Biochemist: An isoleucine on a helix of the target lies between both helices of our minibinder. The target is xanthine phosphoribosyltransferase 1 from Clostridium botulinum, and the binder has 91 residues.

Target sequence: MEKLQNRILQEGHALSETVLKVDSFLNHQVDPDLMYEIGTYFKNYFKEHKITKVFTIESSGIAPAVMTAMQMNLPMVILKKQASKILNGDVYQTTVHSFTKGLDYELTLSKKYIAKEDNILIIDDFLANGEAALGAARLVKEAGAKVAGMGIVIEKSFQPGRKMLEDKGYDVYSLARIAKLQKGLIEFVK

Starting binder: SEERLKEIERELRELLKEIFELIGEYIEEMEKLREELERAMKDPDASKKEIRFRKFLIAEEADDFQEELYELMEKIREKMREREREREKNQ

The predicted pose of the binder on its target:
Amino acid sequence: MEKLQNRILQEGHALSETVLKVDSFLNHQVDPDLMYEIGTYFKNYFKEHKITKVFTIESSGIAPAVMTAMQMNLPMVILKKQASKILNGDVYQTTVHSFTKGLDYELTLSKKYIAKEDNILIIDDFLANGEAALGAARLVKEAGAKVAGMGIVIEKSFQPGRKMLEDKGYDVYSLARIAKLQKGLIEFVK
Amino acid sequence: SEERLKEIERELRELLKEIFELIGEYIEEMEKLREELERAMKDPDASKKEIRFRKFLIAEEADDFQEELYELMEKIREKMREREREREKNQ
């Protein structure tokens, strides 16, 4: 998606070899026109995948997921981050490690929002190490449903997440794929 | 009519602006609440009552946001259907 790449070059801040900040248009201040186009790219790629629901992980993935779900006319479910396990059996849960925070959390899905017949599109804003996306996929599998694919706004292709997801057979579609980051430098996959 | 279609599209743009402003505010507020909880959990002087209260604030913020989000999503879906009906009349 050329417009997204241009916006990343214009307004993104590469702070290190691993950190890219996009707060001005994606993570904090959300640009509605850009987000509408992002949803259109995901709709066009996934329209033949027979998707029944859009899943996303709180909080920064919500905007692209909302736009995609609205354009595809599908329900959306927000997977919640919980500090501890819930023992009453009304939820599916899986432990996810946050490399940014150095802490674990319980990614949580209410059982009432998924059935074994469901075919799920997972939308997230970033793909780096892949733990959150893998966690979401584990929840879908635990429910007996299928993952139709994963839509990623910005992929750090130099980190292991892409390969881990592909090795498990997931269809990963990323709108901007970053090959390299350095302070002041952003290079995209060609 | 063409004028009616322009009005529908203007209203849709305003709803999209509103929902994304809501999402952006939620992202910022949730980051703040989670940082406060993490700080309290690492502080040996923080009481169990303070930690429970900070978990409650996170849950309340998430519930309030989800209610507002779904209301706006439904308004946007209705406006998109209205746009499609108006486009059919103009063709």

Structural biologist: That is the target's Ile62. Every structure and outcome here is computed, and none has been tested at the bench. Each trial mutates the binder and is compared with the reference, the best design so far.

Biochemist: Trial 1 is R13A with F65L. Arg13 forms a salt bridge with target Asp33, and Phe65 rests against Ile62.

Structural biologist: The pair is predicted to be deleterious. The bridge goes, Leu65 only grazes Ile62, and binder Leu16 leaves target Tyr36. Shorter side chains may loosen the fit, but neither can be blamed alone.

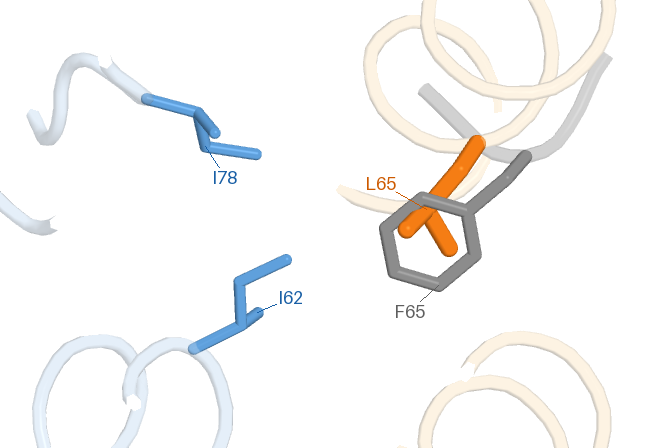
F65L beside target Ile62 and Ile78, with the old side chain gray, the new one orange and target residues blue. Throughout, dashed lines are the polar contacts of just the one model drawn; the description keeps to bonds found in a majority of the models.

Biochemist: Trial 2 combines I23M, E38R and Y70Q. Ile23 meets target Ile62, Ala63 and Val66, Glu38 meets Leu103, and Tyr70 brushes Met76.

Structural biologist: Predicted binding is greatly reduced. Met23 misses Val66, Gln70 has no lasting partner, and Arg38 sits near target Lys101. Repulsion between those positive charges and poorer packing could both contribute.

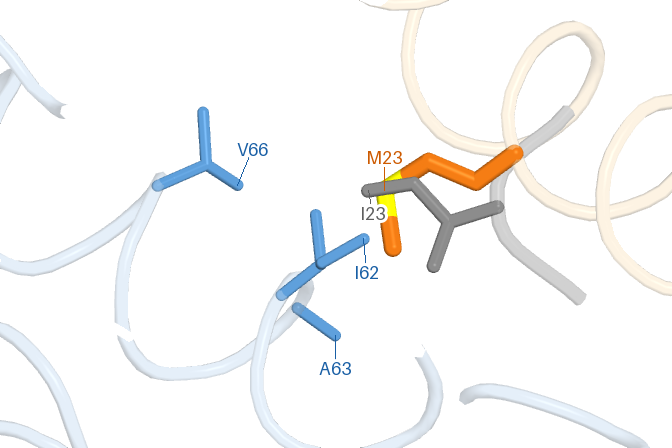
I23M with target Ile62, Ala63 and Val66.

Biochemist: What about E28K in trial 3? Glu28 hardly reaches target His28.

Structural biologist: That is predicted to be neutral. Lys28 lies against the histidine, but the position seems indifferent to the sign of its charge.

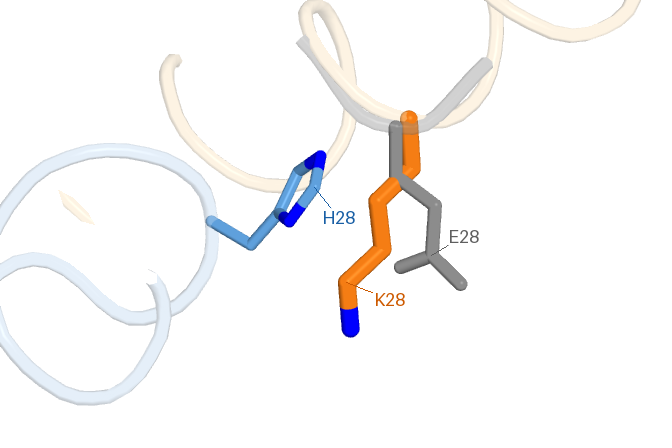
E28K next to target His28.

Biochemist: Trial 4 makes F20N, Q66L and R83K. Phe20 sits among target Val30, Pro32, Met35, Ala63 and Met67. Gln66 hydrogen-bonds to Lys80, and Arg83 skims Tyr36.

Structural biologist: It comes out behind in the prediction. Asn20 retains only Val30 and Pro32, Leu66 cannot make the hydrogen bond, and Lys83 makes no stable contact. A small polar amide probably suits that greasy pocket poorly, though it is not tested alone.

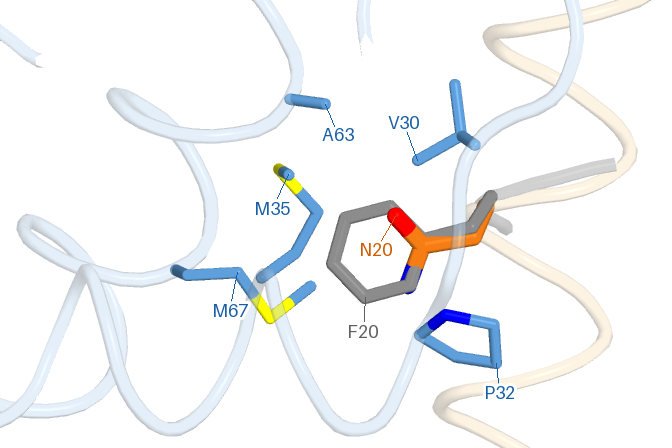
F20N among target Val30, Pro32, Met35, Ala63 and Met67.

Biochemist: Trial 5 puts tryptophan into that pocket and in place of the Lys80 partner: F20W and Q66W.

Structural biologist: This design is predicted to bind much worse. Trp20 loses target Pro32 and Met67, while Trp66 trades the hydrogen bond for contact with Met76 and Ile78. The bulky rings may keep the helices from seating properly.

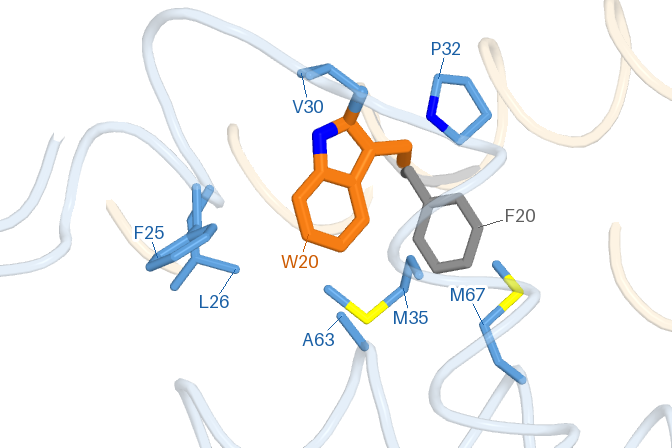
F20W with target residues including Val30, Pro32, Met35, Ala63 and Met67.

Biochemist: In trial 6 we have K55L and F65V. Lys55 is just within reach of target Ala83, and Phe65 covers Ile62.

Structural biologist: Predicted binding is reduced. Leu55 settles against Ala83, while Val65 loses touch with the target. The new contact may not compensate for the missing ring, but the mutations are not separated.

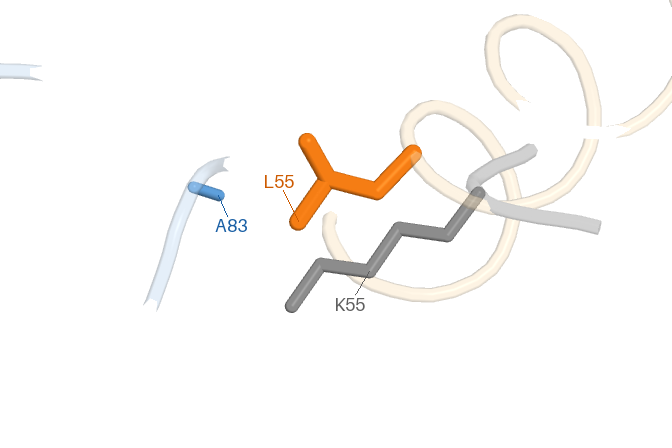
K55L beside target Ala83.

Biochemist: Trial 7 is R13H alone, at the salt bridge to target Asp33.

Structural biologist: Predicted binding is essentially unchanged. His13 scarcely reaches Asp33, so the bridge appears to be worth little, as is common where water competes for the charges.

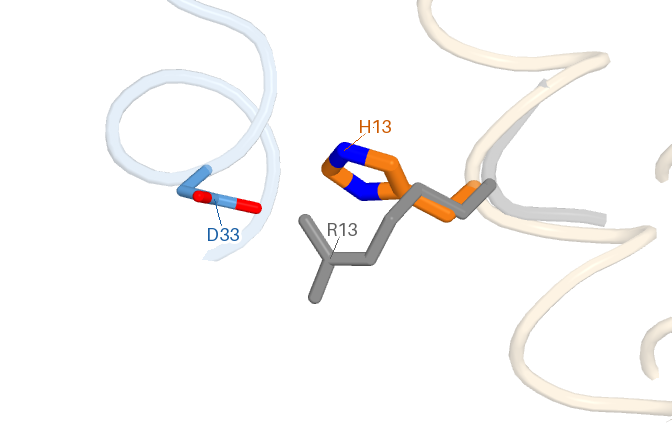
R13H near target Asp33.

Biochemist: Trial 8 brings L16H, M73I and R77W. Leu16 touches target Tyr36, Met73 spans Val66, Met70 and Met76, and Arg77 hydrogen-bonds to the Leu74 backbone.

Structural biologist: Together they are predicted to be strongly deleterious. His16 disengages, Ile73 keeps only Val66, and Trp77 leans on Leu74 without the bond. Binder Ile23 and Leu69 also lose Val66, suggesting that the hydrophobic center is disturbed.

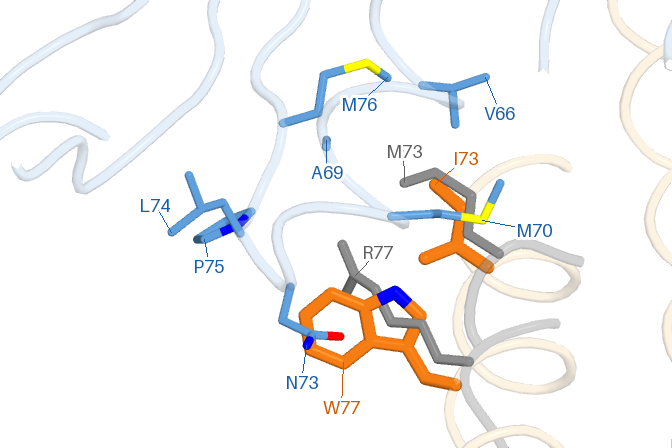
R77W and M73I with target residues including Val66, Met70, Leu74 and Met76.

Biochemist: Trial 9 pairs F20R, in the hydrophobic pocket, with I27T. Ile27 lies against target Asn27, Ser59 and Ser60.

Structural biologist: It falls far behind in the prediction, and the binder cannot be placed reliably, so I have no contacts to describe. Burying arginine's charge among nonpolar residues is a plausible cause, although Thr27 may contribute.

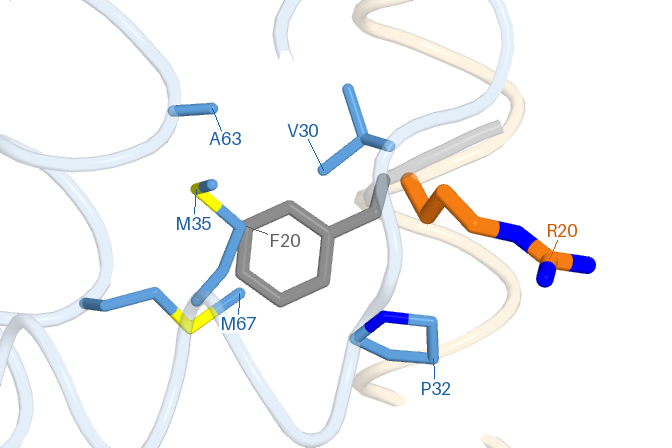
F20R with target Val30, Pro32, Met35, Ala63 and Met67.

Biochemist: And R83Q in trial 10? Arg83 only skims target Tyr36.

Structural biologist: The prediction is neutral. Gln83 finds no regular partner, and binder Leu16 slips off Tyr36, so this edge seems to tolerate change.

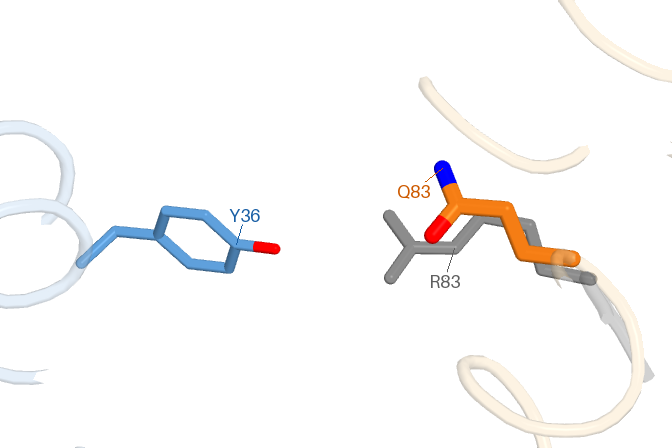
R83Q near target Tyr36.

Biochemist: Trial 11 has F20L, R34M and F65V. Phe20 fills its pocket, Arg34 forms a salt bridge with target Glu58, and Phe65 contacts Ile62.

Structural biologist: Predicted binding stays about the same. Leu20 keeps the pocket contacts except Ala63, so leucine seems a workable substitute here. Met34 and Val65 disengage, while binder Leu16, Lys17 and Ile58 pick up target Met70, Pro32 and Gln82, perhaps compensating. Losing Phe65 is therefore not always costly in the prediction.

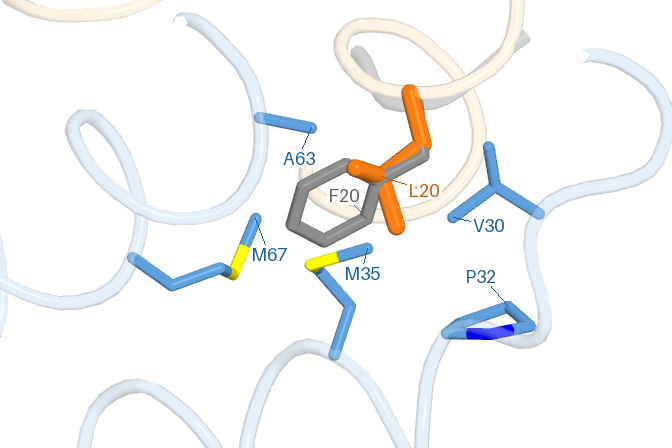
F20L among target Val30, Pro32, Met35, Ala63 and Met67.

Biochemist: Trial 12 is R13A, I27E and L69K. Arg13 pairs with target Asp33, Ile27 meets Asn27, Ser59 and Ser60, and Leu69 touches Val66.

Structural biologist: This variant is predicted to bind far worse, with no trustworthy binding arrangement. Glu27 and Lys69 would bring charges into a close-fitting surface, and I suspect the cost of stripping away their water.

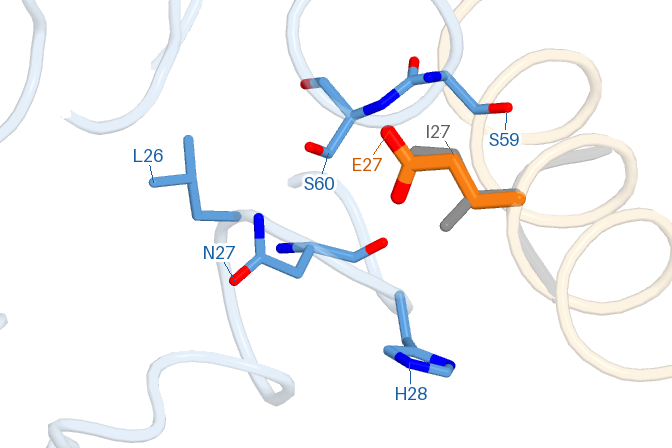
I27E, with the variant overlaid on the earlier design's pose, beside target Leu26, Asn27, His28, Ser59 and Ser60.

Biochemist: Trial 13, R13E, reverses the charge that pairs with target Asp33.

Structural biologist: It finishes level in the prediction. Glu13 makes no persistent contact and may simply turn toward solvent. Together with His13, this argues that the bridge is dispensable.

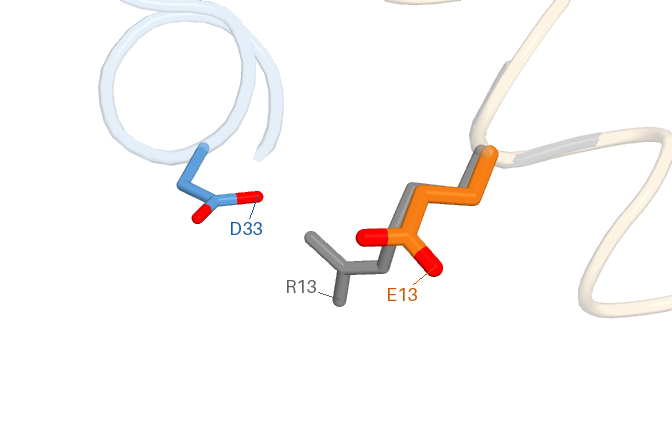
R13E near target Asp33.

Biochemist: Trial 14 makes E31Q, R77H and R83Y. Glu31 hydrogen-bonds to target His28, Arg77 to the Leu74 backbone, and Arg83 brushes Tyr36.

Structural biologist: Predicted binding drops sharply. Gln31 keeps its bond, His77 switches to target Asn73, and Tyr83 loses contact. Binder Ile23 and Met73 both leave Val66. Arginine's reach at 77 may help seat the helix, since both variants replacing it fare badly, though each carries other mutations.

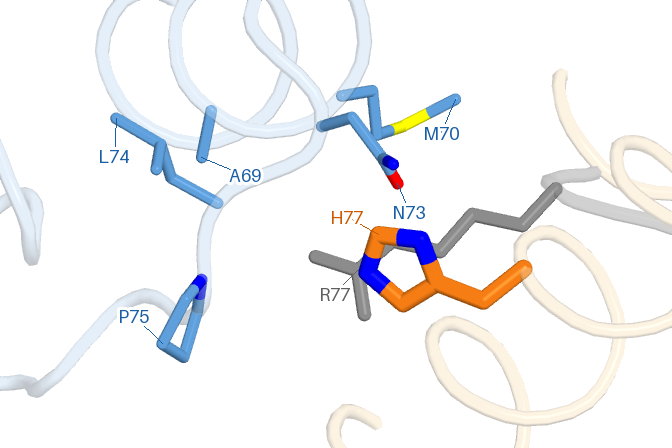
R77H with target residues including Met70, Asn73 and Leu74.

Biochemist: Trial 15 is Q66E, at the hydrogen bond to target Lys80.

Structural biologist: That is predicted to be beneficial, and it becomes the reference. Glu66 forms a salt bridge with Lys80. Glutamate is nearly the same shape as glutamine, so it probably adds charge attraction without disturbing the fit.

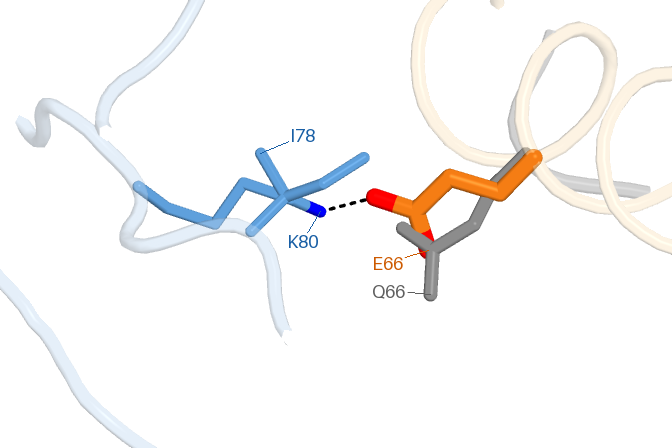
Q66E beside target Ile78 and Lys80.

Biochemist: Trial 16 adds I27N and A62S. Ile27 lies along target Asn27, Ser59 and Ser60, and Ala62 just reaches Lys80.

Structural biologist: The pair comes out ahead in the prediction, and both join Glu66 in the reference. Binder Asn27 hydrogen-bonds to the backbone of target Asn27 and still touches Ser59, while Ser62 hydrogen-bonds to Lys80. Small, uncharged polar groups seem to suit these polar partners, though I cannot divide the credit.

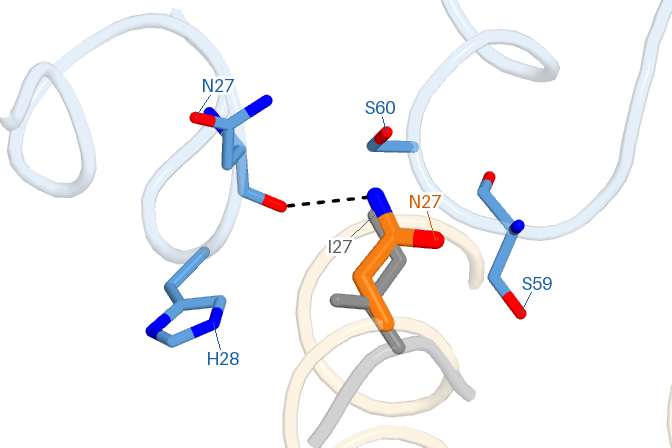
I27N with target Asn27, His28, Ser59 and Ser60.

Biochemist: Trial 17 tries F20L, E25I and R83F. Phe20 occupies the pocket, Glu25 grazes target His28, and Arg83 now hydrogen-bonds to Tyr36.

Structural biologist: It is predicted to bind worse than the reference. Leu20 again misses Ala63, and neither Ile25 nor Phe83 holds a contact. Binder Asn27 and Glu31 lose their hydrogen bonds too. Leucine was tolerated earlier, so the lost polar contacts may matter more.

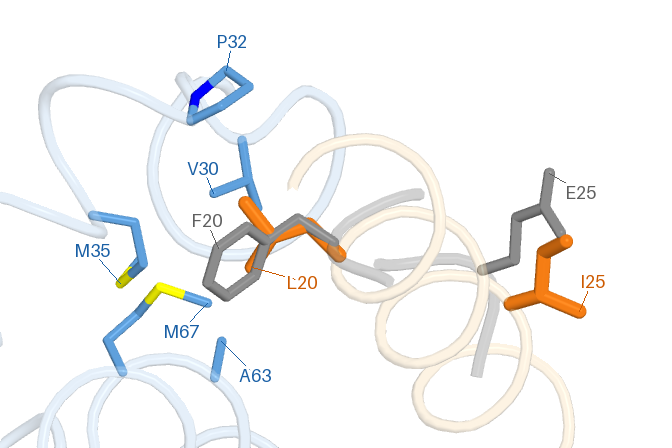
F20L and E25I, shown with target Val30, Pro32, Met35, Ala63 and Met67.

Biochemist: Trial 18 is E28K, E29K and M30D. Glu28 now rests against target His28, Glu29 has no consistent partner, and Met30 brushes Glu58 and Ser59.

Structural biologist: Predicted binding is improved, and all three mutations are kept. Asp30 hydrogen-bonds to Ser59, Lys28 stays against His28, and Lys29 remains free, although binder Tyr26 loses Glu58 and Ile62. E28K alone was neutral in the starting design, so Asp30 is the likeliest contributor, but it is not isolated.

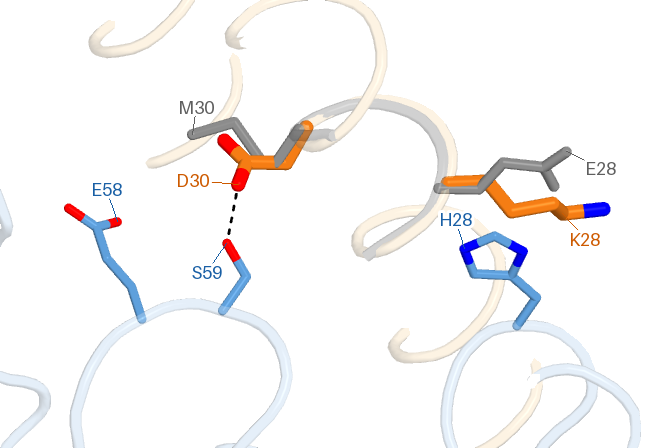
M30D and E28K with target His28, Glu58 and Ser59.

Biochemist: Which design is best overall?

Structural biologist: That one, carrying I27N, E28K, E29K, M30D, A62S and Q66E. It is predicted to bind far better than the start, and its interface is modelled with confidence.

Final binder: SEERLKEIERELRELLKEIFELIGEYNKKDEKLREELERAMKDPDASKKEIRFRKFLIAEESDDFEEELYELMEKIREKMREREREREKNQ

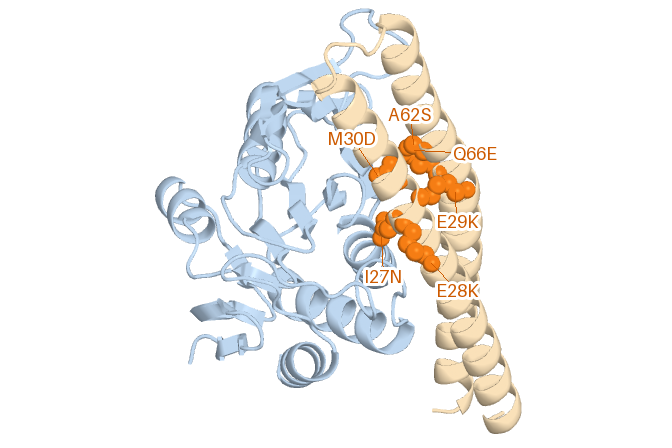
The final complex, with the target pale blue, the binder pale orange and side chains that differ from the start as orange spheres.

Biochemist: So what does this target want from a binder?

Structural biologist: The predictions favor a hydrophobic center with well-matched polar groups around it. Binder position 20 suits phenylalanine, or in some settings leucine, in the pocket around target Met35 and Met67. Ile23, Leu69 and Met73 cover the target helix carrying Ile62, Val66 and Met70, supported by Leu16 and Phe65.

Around that center, they favor glutamate at 66 and serine at 62 facing target Lys80, asparagine at 27 and aspartate at 30 near Ser59, and arginine at 77 for the Leu74 backbone. Binder positions 13 and 28 look permissive.

They argue against polar, charged or oversized residues at 20, charges at 27 or 69, and a positive residue at 38 beside target Lys101. Those warnings come from combined mutations, so each remains an inference. Only Q66E shows a predicted gain on its own.